Reading a nanobody interface with a DUF7660 protein

The target is a small DUF7660 domain-containing protein from Nonomuraea, and the sequence used here may be just one domain of it. The binder is a nanobody of 122 residues. Every structure here is a model, and each effect on binding comes from a computed interface score rather than a measurement.

Target sequence: MNLYQQADQVVTRQDLARLIAAMAEAAESPESSNWENITLPQFLEALAAWTDGMDGYFRNQGMAEPEQPSWWLIAQMLTAATIYE

Starting nanobody: QVQLQESGGGLVQPGGSLTLSCAASGYTIRLLTTGWFRQAPGKENEGVAAIYGAAGVTTYADSVKGRFTISRDNAKDTVYLRMNSLKPEDTAIYYCASKKYLSVPGPGFDYWGQGTQVTVSS

The two are predicted to dock like this:
Amino acid sequence: MNLYQQADQVVTRQDLARLIAAMAEAAESPESSNWENITLPQFLEALAAWTDGMDGYFRNQGMAEPEQPSWWLIAQMLTAATIYE
Amino acid sequence: QVQLQESGGGLVQPGGSLTLSCAASGYTIRLLTTGWFRQAPGKENEGVAAIYGAAGVTTYADSVKGRFTISRDNAKDTVYLRMNSLKPEDTAIYYCASKKYLSVPGPGFDYWGQGTQVTVSS
Repeated sequence: MNLYQQADQVVTRQDLARLIAAMAEAAESPESSNWENITLPQFLEALAAWTDGMDGYFRNQGMAEPEQPSWWLIAQMLTAATIYE
Repeated sequence: QVQLQESGGGLVQPGGSLTLSCAASGYTIRLLTTGWFRQAPGKENEGVAAIYGAAGVTTYADSVKGRFTISRDNAKDTVYLRMNSLKPEDTAIYYCASKKYLSVPGPGFDYWGQGTQVTVSS
């Protein structure tokens, strides 16, 4: 299961923890070459930028942003940060 | 391959109600992000409501909040849009659309139904 598909399945805090663990493993794999933000500074910068601008992301999809935080939304933030920018 | 079929459109008087259905095949609806869009003649496509991921996080356009409710029945692989207090401005072709996951790959929704007409007039 790819990380973006797994992120969409996140419901509970424990689901989010499993996703983050999978992301840590993927970051050490040669197959993580699909990640564009592979250093910690790049990843954190992308995470901050996506989190700040998420309303634009949902509006570009034609939809309003979620009104409340959720474990699902945090999962979206984390996986988006791997290639955002 | 994901296929979507809308139903439930029709003619209704102002203040009336309709429920649209979007039946999914080729993939389980629980694993899809599903949204309703509408397009009135001569106007741009407008996102109306969406239900995201296994968590079922919902969003609504401001123009329909409090009047429309999106819901999902995973056992029937069907997403619903319950529309109450309908106005002439809600007249449009309503499209069901989905994508396998929201994050990162590709803009917009990937799979679209054929549309169902909703007409609100006296």

The site combines helical residues of the target, including Y4, Q5, D8, Y57, F58, Q61, W72 and I83, with loop residues such as V11 and the stretch from G62 to E67. Numbering runs sequentially along each chain, with no antibody scheme. Each candidate is built from the parent sequence, the best design so far, and compared with it.

The first candidate combines G53R in CDR2 with Y101H in CDR3, and predicted affinity decreases sharply. In the parent, G53 grazes the target's D8 and W72, while Y101 hydrogen bonds to the target's N2 and rests against Y4, Q5 and D8. The variant cannot be placed reliably. Arginine may need more room than the glycine position offers, but the two changes cannot be separated.

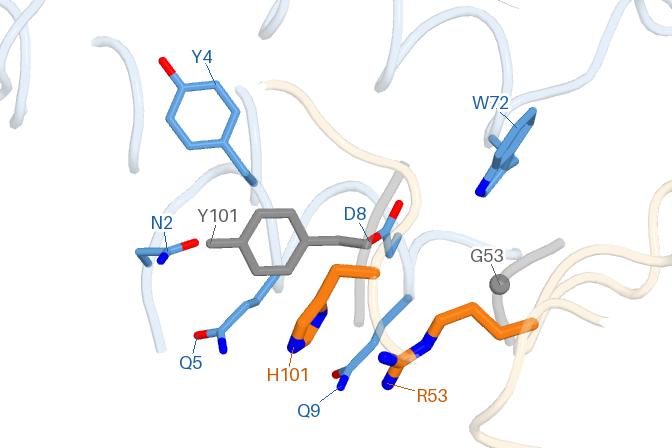
G53R/Y101H near the target's N2, Y4, Q5, D8 and W72, with old side chains in gray, new ones in orange and target residues in blue. Only one of the repeated predictions is pictured each time, with dashes for its possible hydrogen bonds; some don't hold up in repeat predictions, and the text doesn't count them.

A55I/P105Y scores below the parent. The binder's A55 sits against the target's V11 and W72, whereas P105 in CDR3 has no consistent partner. Both replacements add bulk, and one removes a proline that restrains the loop. The resulting binding mode is uncertain, so either could be responsible.

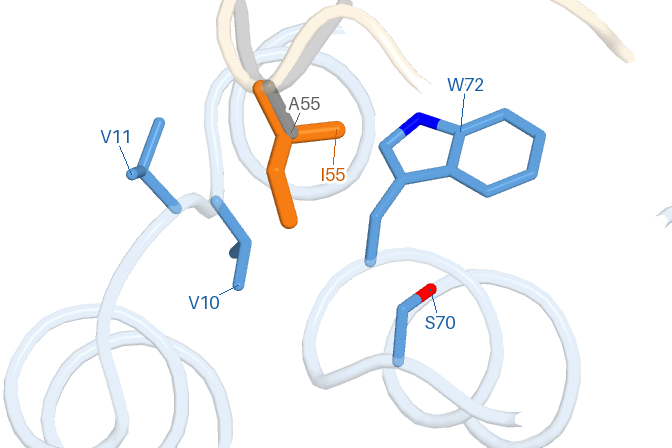
A55I with the target's V10, V11, S70 and W72.

With Y101N alone, predicted affinity increases. Asparagine gives up the tyrosine's hydrogen bond to the target's N2 and its contacts with Y4 and D8, keeping only Q5. The binder's L102 also loses contact with the target's F58. These losses do not explain the gain, though a smaller polar side chain may let CDR3 settle more comfortably. This candidate becomes the parent sequence.

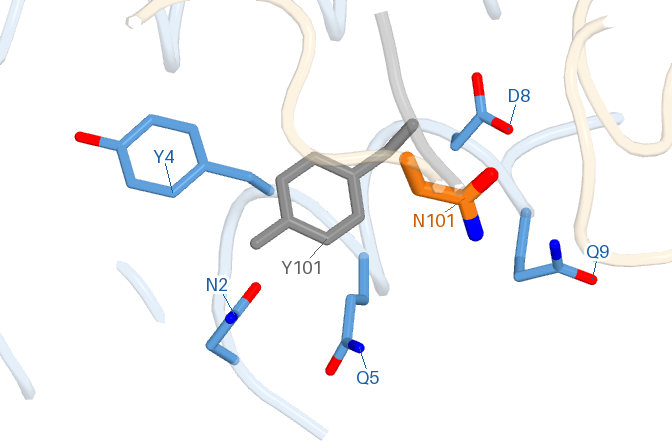
Y101N with the target's N2, Y4, Q5, D8 and Q9.

A54K in CDR2 leaves predicted affinity essentially unchanged. Like alanine, lysine makes a backbone-to-backbone hydrogen bond with the target's D8 and touches Q9, and it also reaches V11. The main-chain bond needs no particular side chain, which may explain the tolerance. The parent keeps A54.

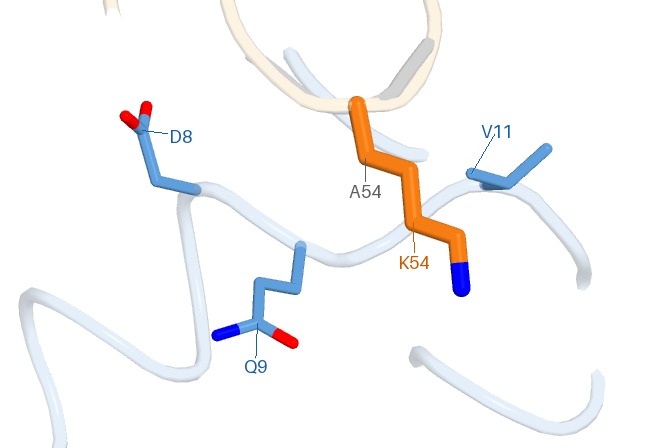
A54K with the target's D8, Q9 and V11.

For A54L/F109Y, predicted affinity is much lower. The parent's A54 holds that backbone bond to the target's D8, and F109 in CDR3 lightly brushes the target's Q61 and M63. No dependable model of the variant complex emerges. Since lysine fits at 54, size alone is a poor explanation, and leucine's branching or tyrosine's added hydroxyl may matter instead.

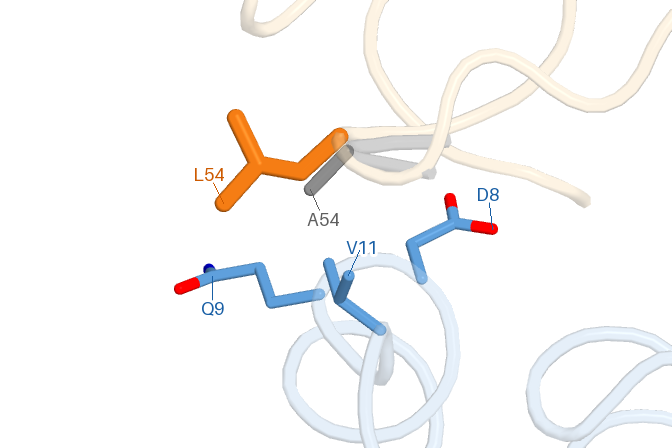
A54L with the target's D8, Q9 and V11.

A55F/P107L scores far below the parent. A55 lies against the target's V11, and P107 in CDR3 only just reaches the target's N60. The new arrangement is too uncertain to read contacts from. As with A55I/P105Y, a larger residue at 55 arrives together with the loss of a proline, so crowding and a looser loop are both plausible.

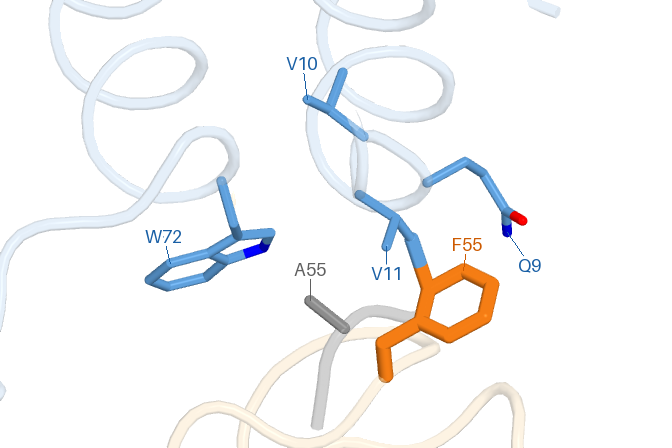
A55F with the target's Q9, V10, V11 and W72.

Y52R, a single change in CDR2, makes predicted affinity decrease steeply. The tyrosine nestles against the target's F58 and W72 and hydrogen bonds to Q61, while the arginine variant finds no convincing placement. A flexible, charged side chain is probably a poor substitute for a ring that fits two aromatic neighbors and offers a hydroxyl to a third residue.

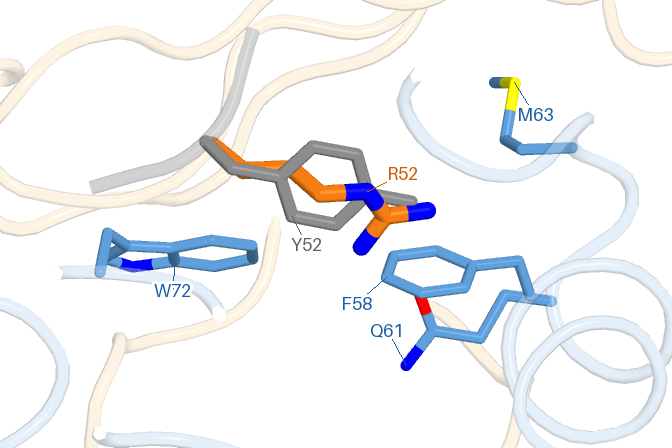
Y52R, laid onto the parent's pose, with the target's F58, Q61, M63 and W72.

Predicted affinity is higher with L102S in CDR3. In the current parent's model, leucine merely skims the target's Y4. Serine comes lightly within reach of Y4, Q5, D8, Y57 and Q76, without a firm contact. One reading is that a poorly buried leucine contributes little, and a small polar residue suits these mostly polar surroundings better. S102 joins N101 in the parent sequence.

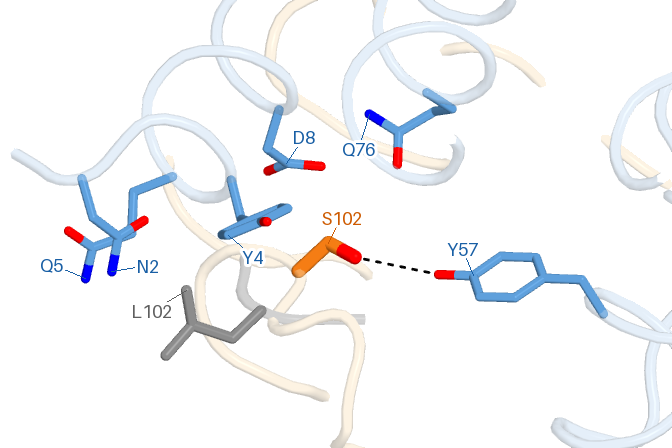
L102S with the target's N2, Y4, Q5, D8, Y57 and Q76.

Next comes A50I/K99I, which scores well below the parent, by a wide margin. Isoleucine at 50 in CDR2 keeps alanine's contact with the target's M63 and adds Q61, while position 99 in CDR3 loses its faint contacts with the target's Y57 and Q61.

The neighbors shift too. The binder's F37 leaves M63, and its T59 trades a hydrogen bond and contact with the target's A64 for contacts with F58 and M63. The binder's Y60 gains a backbone bond to A64. Extra bulk at 50 may disturb the fit around this target loop, although the lost lysine could also count.

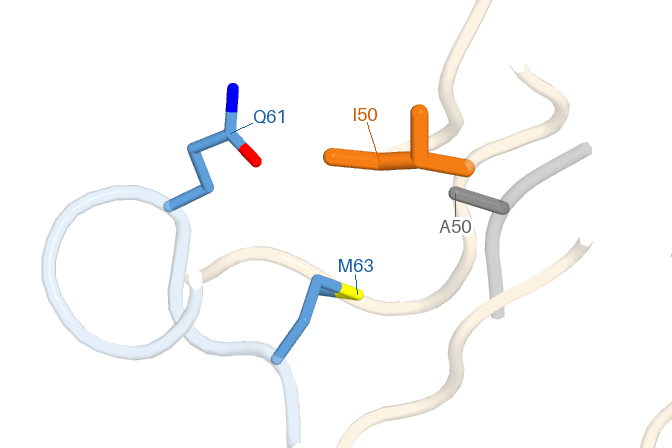
A50I with the target's Q61 and M63.

Under V104I/F109Y, both in CDR3, predicted affinity decreases. V104 touches the target's Y4 and I83, but isoleucine keeps only Y4. F109, which in this parent sits firmly against the target's Q61 and M63, becomes a tyrosine that scarcely meets them. The binder's Y52 also loses its hydrogen bond to Q61. Two conservative changes together appear to loosen the fit.

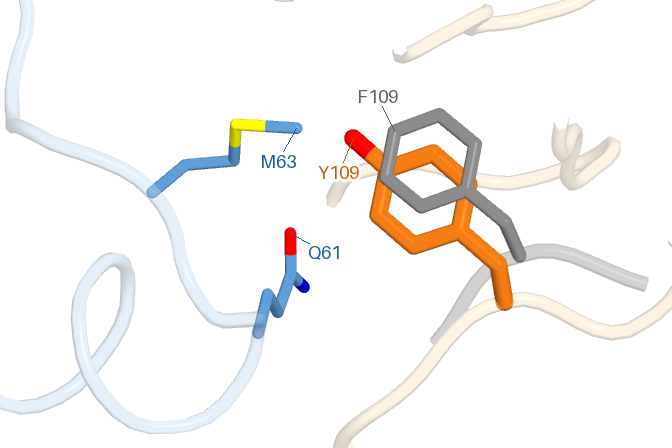
F109Y with the target's Q61 and M63.

V104L/F109M alters the same positions, and predicted affinity is far lower. There is no trustworthy model to show what becomes of the parent's contacts with the target's Y4, I83, Q61 and M63. Both new residues are hydrophobic, which suggests that shape matters at one or both positions.

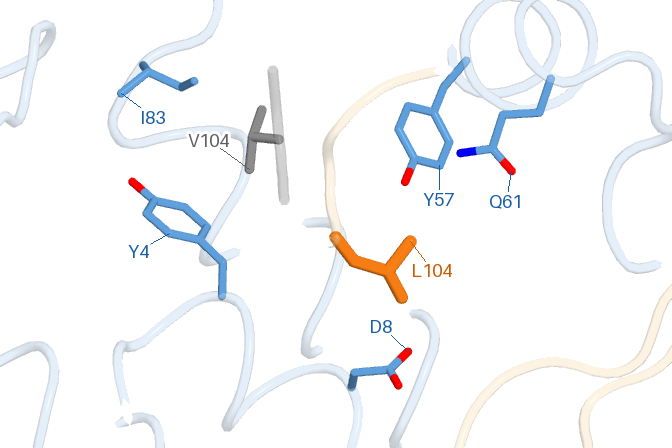
V104L, laid onto the parent's pose, with the target's Y4, D8, Y57, Q61 and I83.

A55S on its own brings a large decrease in predicted affinity. Alanine's methyl group lies against the target's V11 and W72, and with serine the complex is no longer modelled reliably. A hydroxyl may be costly in this nonpolar spot. Together with the isoleucine and phenylalanine candidates, this suggests a need for something both small and hydrophobic, though only serine is tested alone.

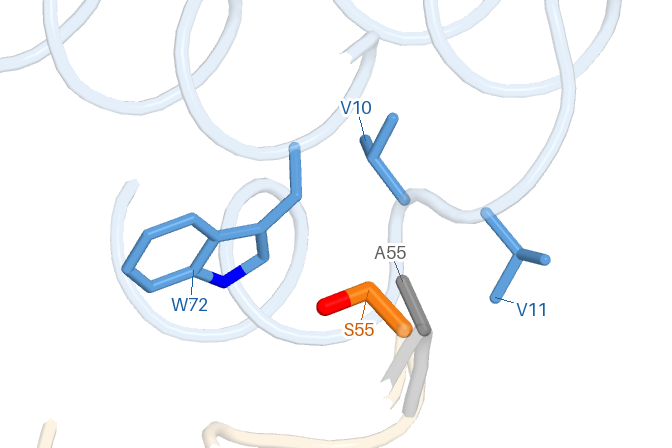
A55S with the target's V10, V11 and W72.

The pair V57I/N101R scores much lower than the parent. Isoleucine at 57 in CDR2 retains valine's contacts with the target's P66 and W72. At 101, where asparagine now touches the target's D8, arginine keeps that contact and adds a salt bridge to D8, a contact with Y4 and a hydrogen bond to Q76. These attractive additions do not explain the drop. Burying a long, charged side chain may cost more than it returns, but V57I cannot be excluded.

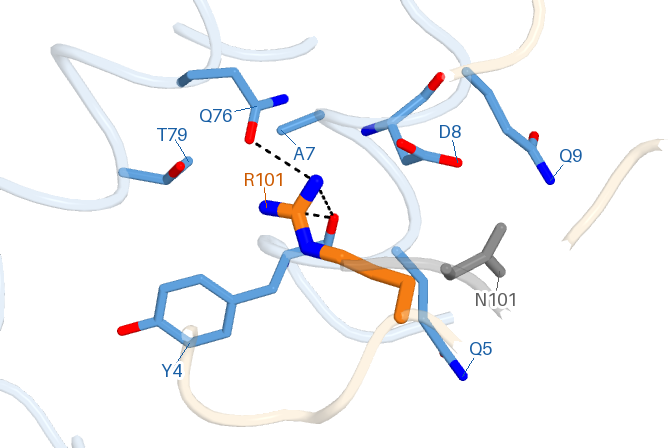
N101R with the target's Y4, Q5, D8, Q76 and T79.

With T33N/G106D, predicted affinity increases. Position 33 in CDR1 goes from having no regular partner to brushing the target's D8. Position 106 in CDR3 only grazes the target's Q61, before and after, while the binder's P107 now rests against the target's N60. Replacing glycine might steady the loop, but these modest differences credit neither change individually. Both are carried forward.

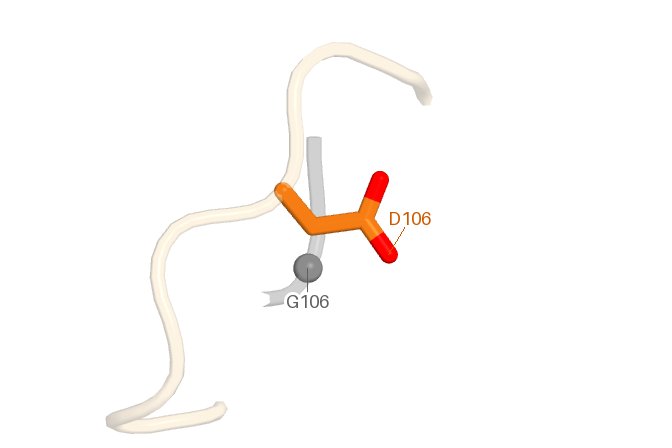
G106D, with no target residue close enough to be drawn.

N101S/D106F scores above this new parent. Where asparagine simply touches the target's D8, serine also hydrogen bonds to it, contacts Q5 and makes a backbone-to-backbone bond with Q5. Phenylalanine at 106 exchanges aspartate's faint contact with Q61 for a hydrophobic one with the target's I83.

Elsewhere, the binder's L31, V104 and P107 gain contacts with the target's Q5, Y4 and Y57 respectively, while its K65 loses some contact with the target's E67. A short hydrogen-bonding residue and a nonpolar ring each seem suited to their surroundings, though their shares are unknown. Both enter the parent sequence.

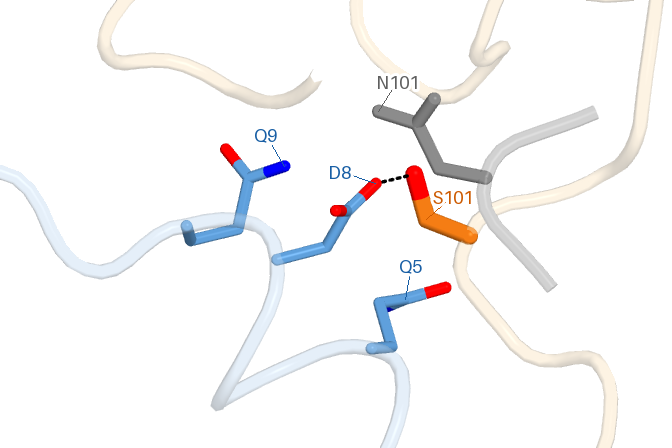
N101S with the target's Q5, D8 and Q9.

Y52F removes one hydroxyl, and predicted affinity is lower. The ring still meets the target's F58 and W72, but the hydrogen bond to Q61 is gone. The binder's F37 gains contact with the target's G62, while L31 loses Q5, and S101 and S102 lose their backbone bonds to the target's Q5 and N2. The hydroxyl may therefore help position the wider interface. Y52 stays.

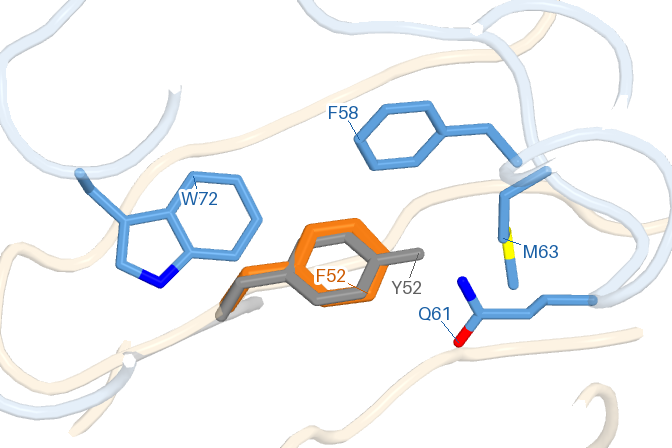
Y52F with the target's F58, Q61, M63 and W72.

The best design overall is the N101S/D106F candidate, which differs from the start by T33N/Y101S/L102S/G106F. Its predicted affinity is much higher than the starting nanobody's, and its interface is modelled with confidence.

Final nanobody: QVQLQESGGGLVQPGGSLTLSCAASGYTIRLLNTGWFRQAPGKENEGVAAIYGAAGVTTYADSVKGRFTISRDNAKDTVYLRMNSLKPEDTAIYYCASKKSSSVPFPGFDYWGQGTQVTVSS

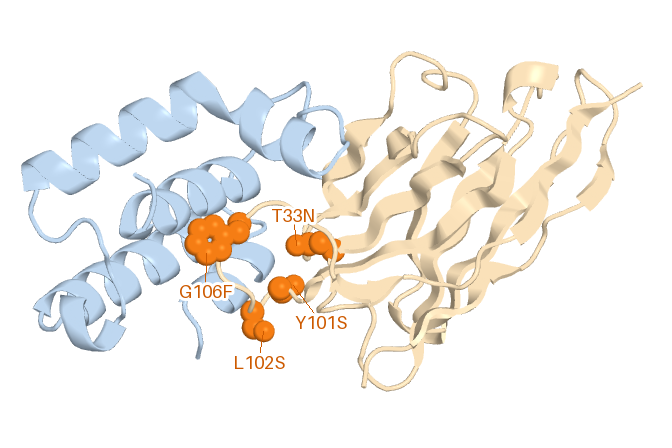
The whole final complex, with the target in pale blue, the binder in pale orange and side chains that differ from the start as orange spheres.

For this target, the predictions favor small polar residues facing the start of its chain. The binder's N33 and S101 hydrogen bond to the target's D8, and the backbones of A54, S101 and S102 bond to D8, Q5 and N2 respectively. At the binder's position 52 they favor tyrosine, with its ring against the target's F58 and W72 and its hydroxyl at Q61. At 55 they favor alanine, beside the target's V11.

Around these, the models favor closely fitting nonpolar side chains: the binder's V104, P105 and F106 at the target's I83, F37, A50 and F109 at M63, and V57 at P66 and W72. The binder's T59 hydrogen bonds to the backbone of the target's A64, and K65 forms a salt bridge with E67.

The clearest things to avoid, by these predictions, are arginine or phenylalanine at the binder's position 52 and serine at 55. Evidence from paired changes also argues, less firmly, against added bulk at 50, 53, 55 or 101, and against replacing V104, F109 or the CDR3 prolines. Extra contacts, even a salt bridge, do not by themselves promise higher predicted affinity.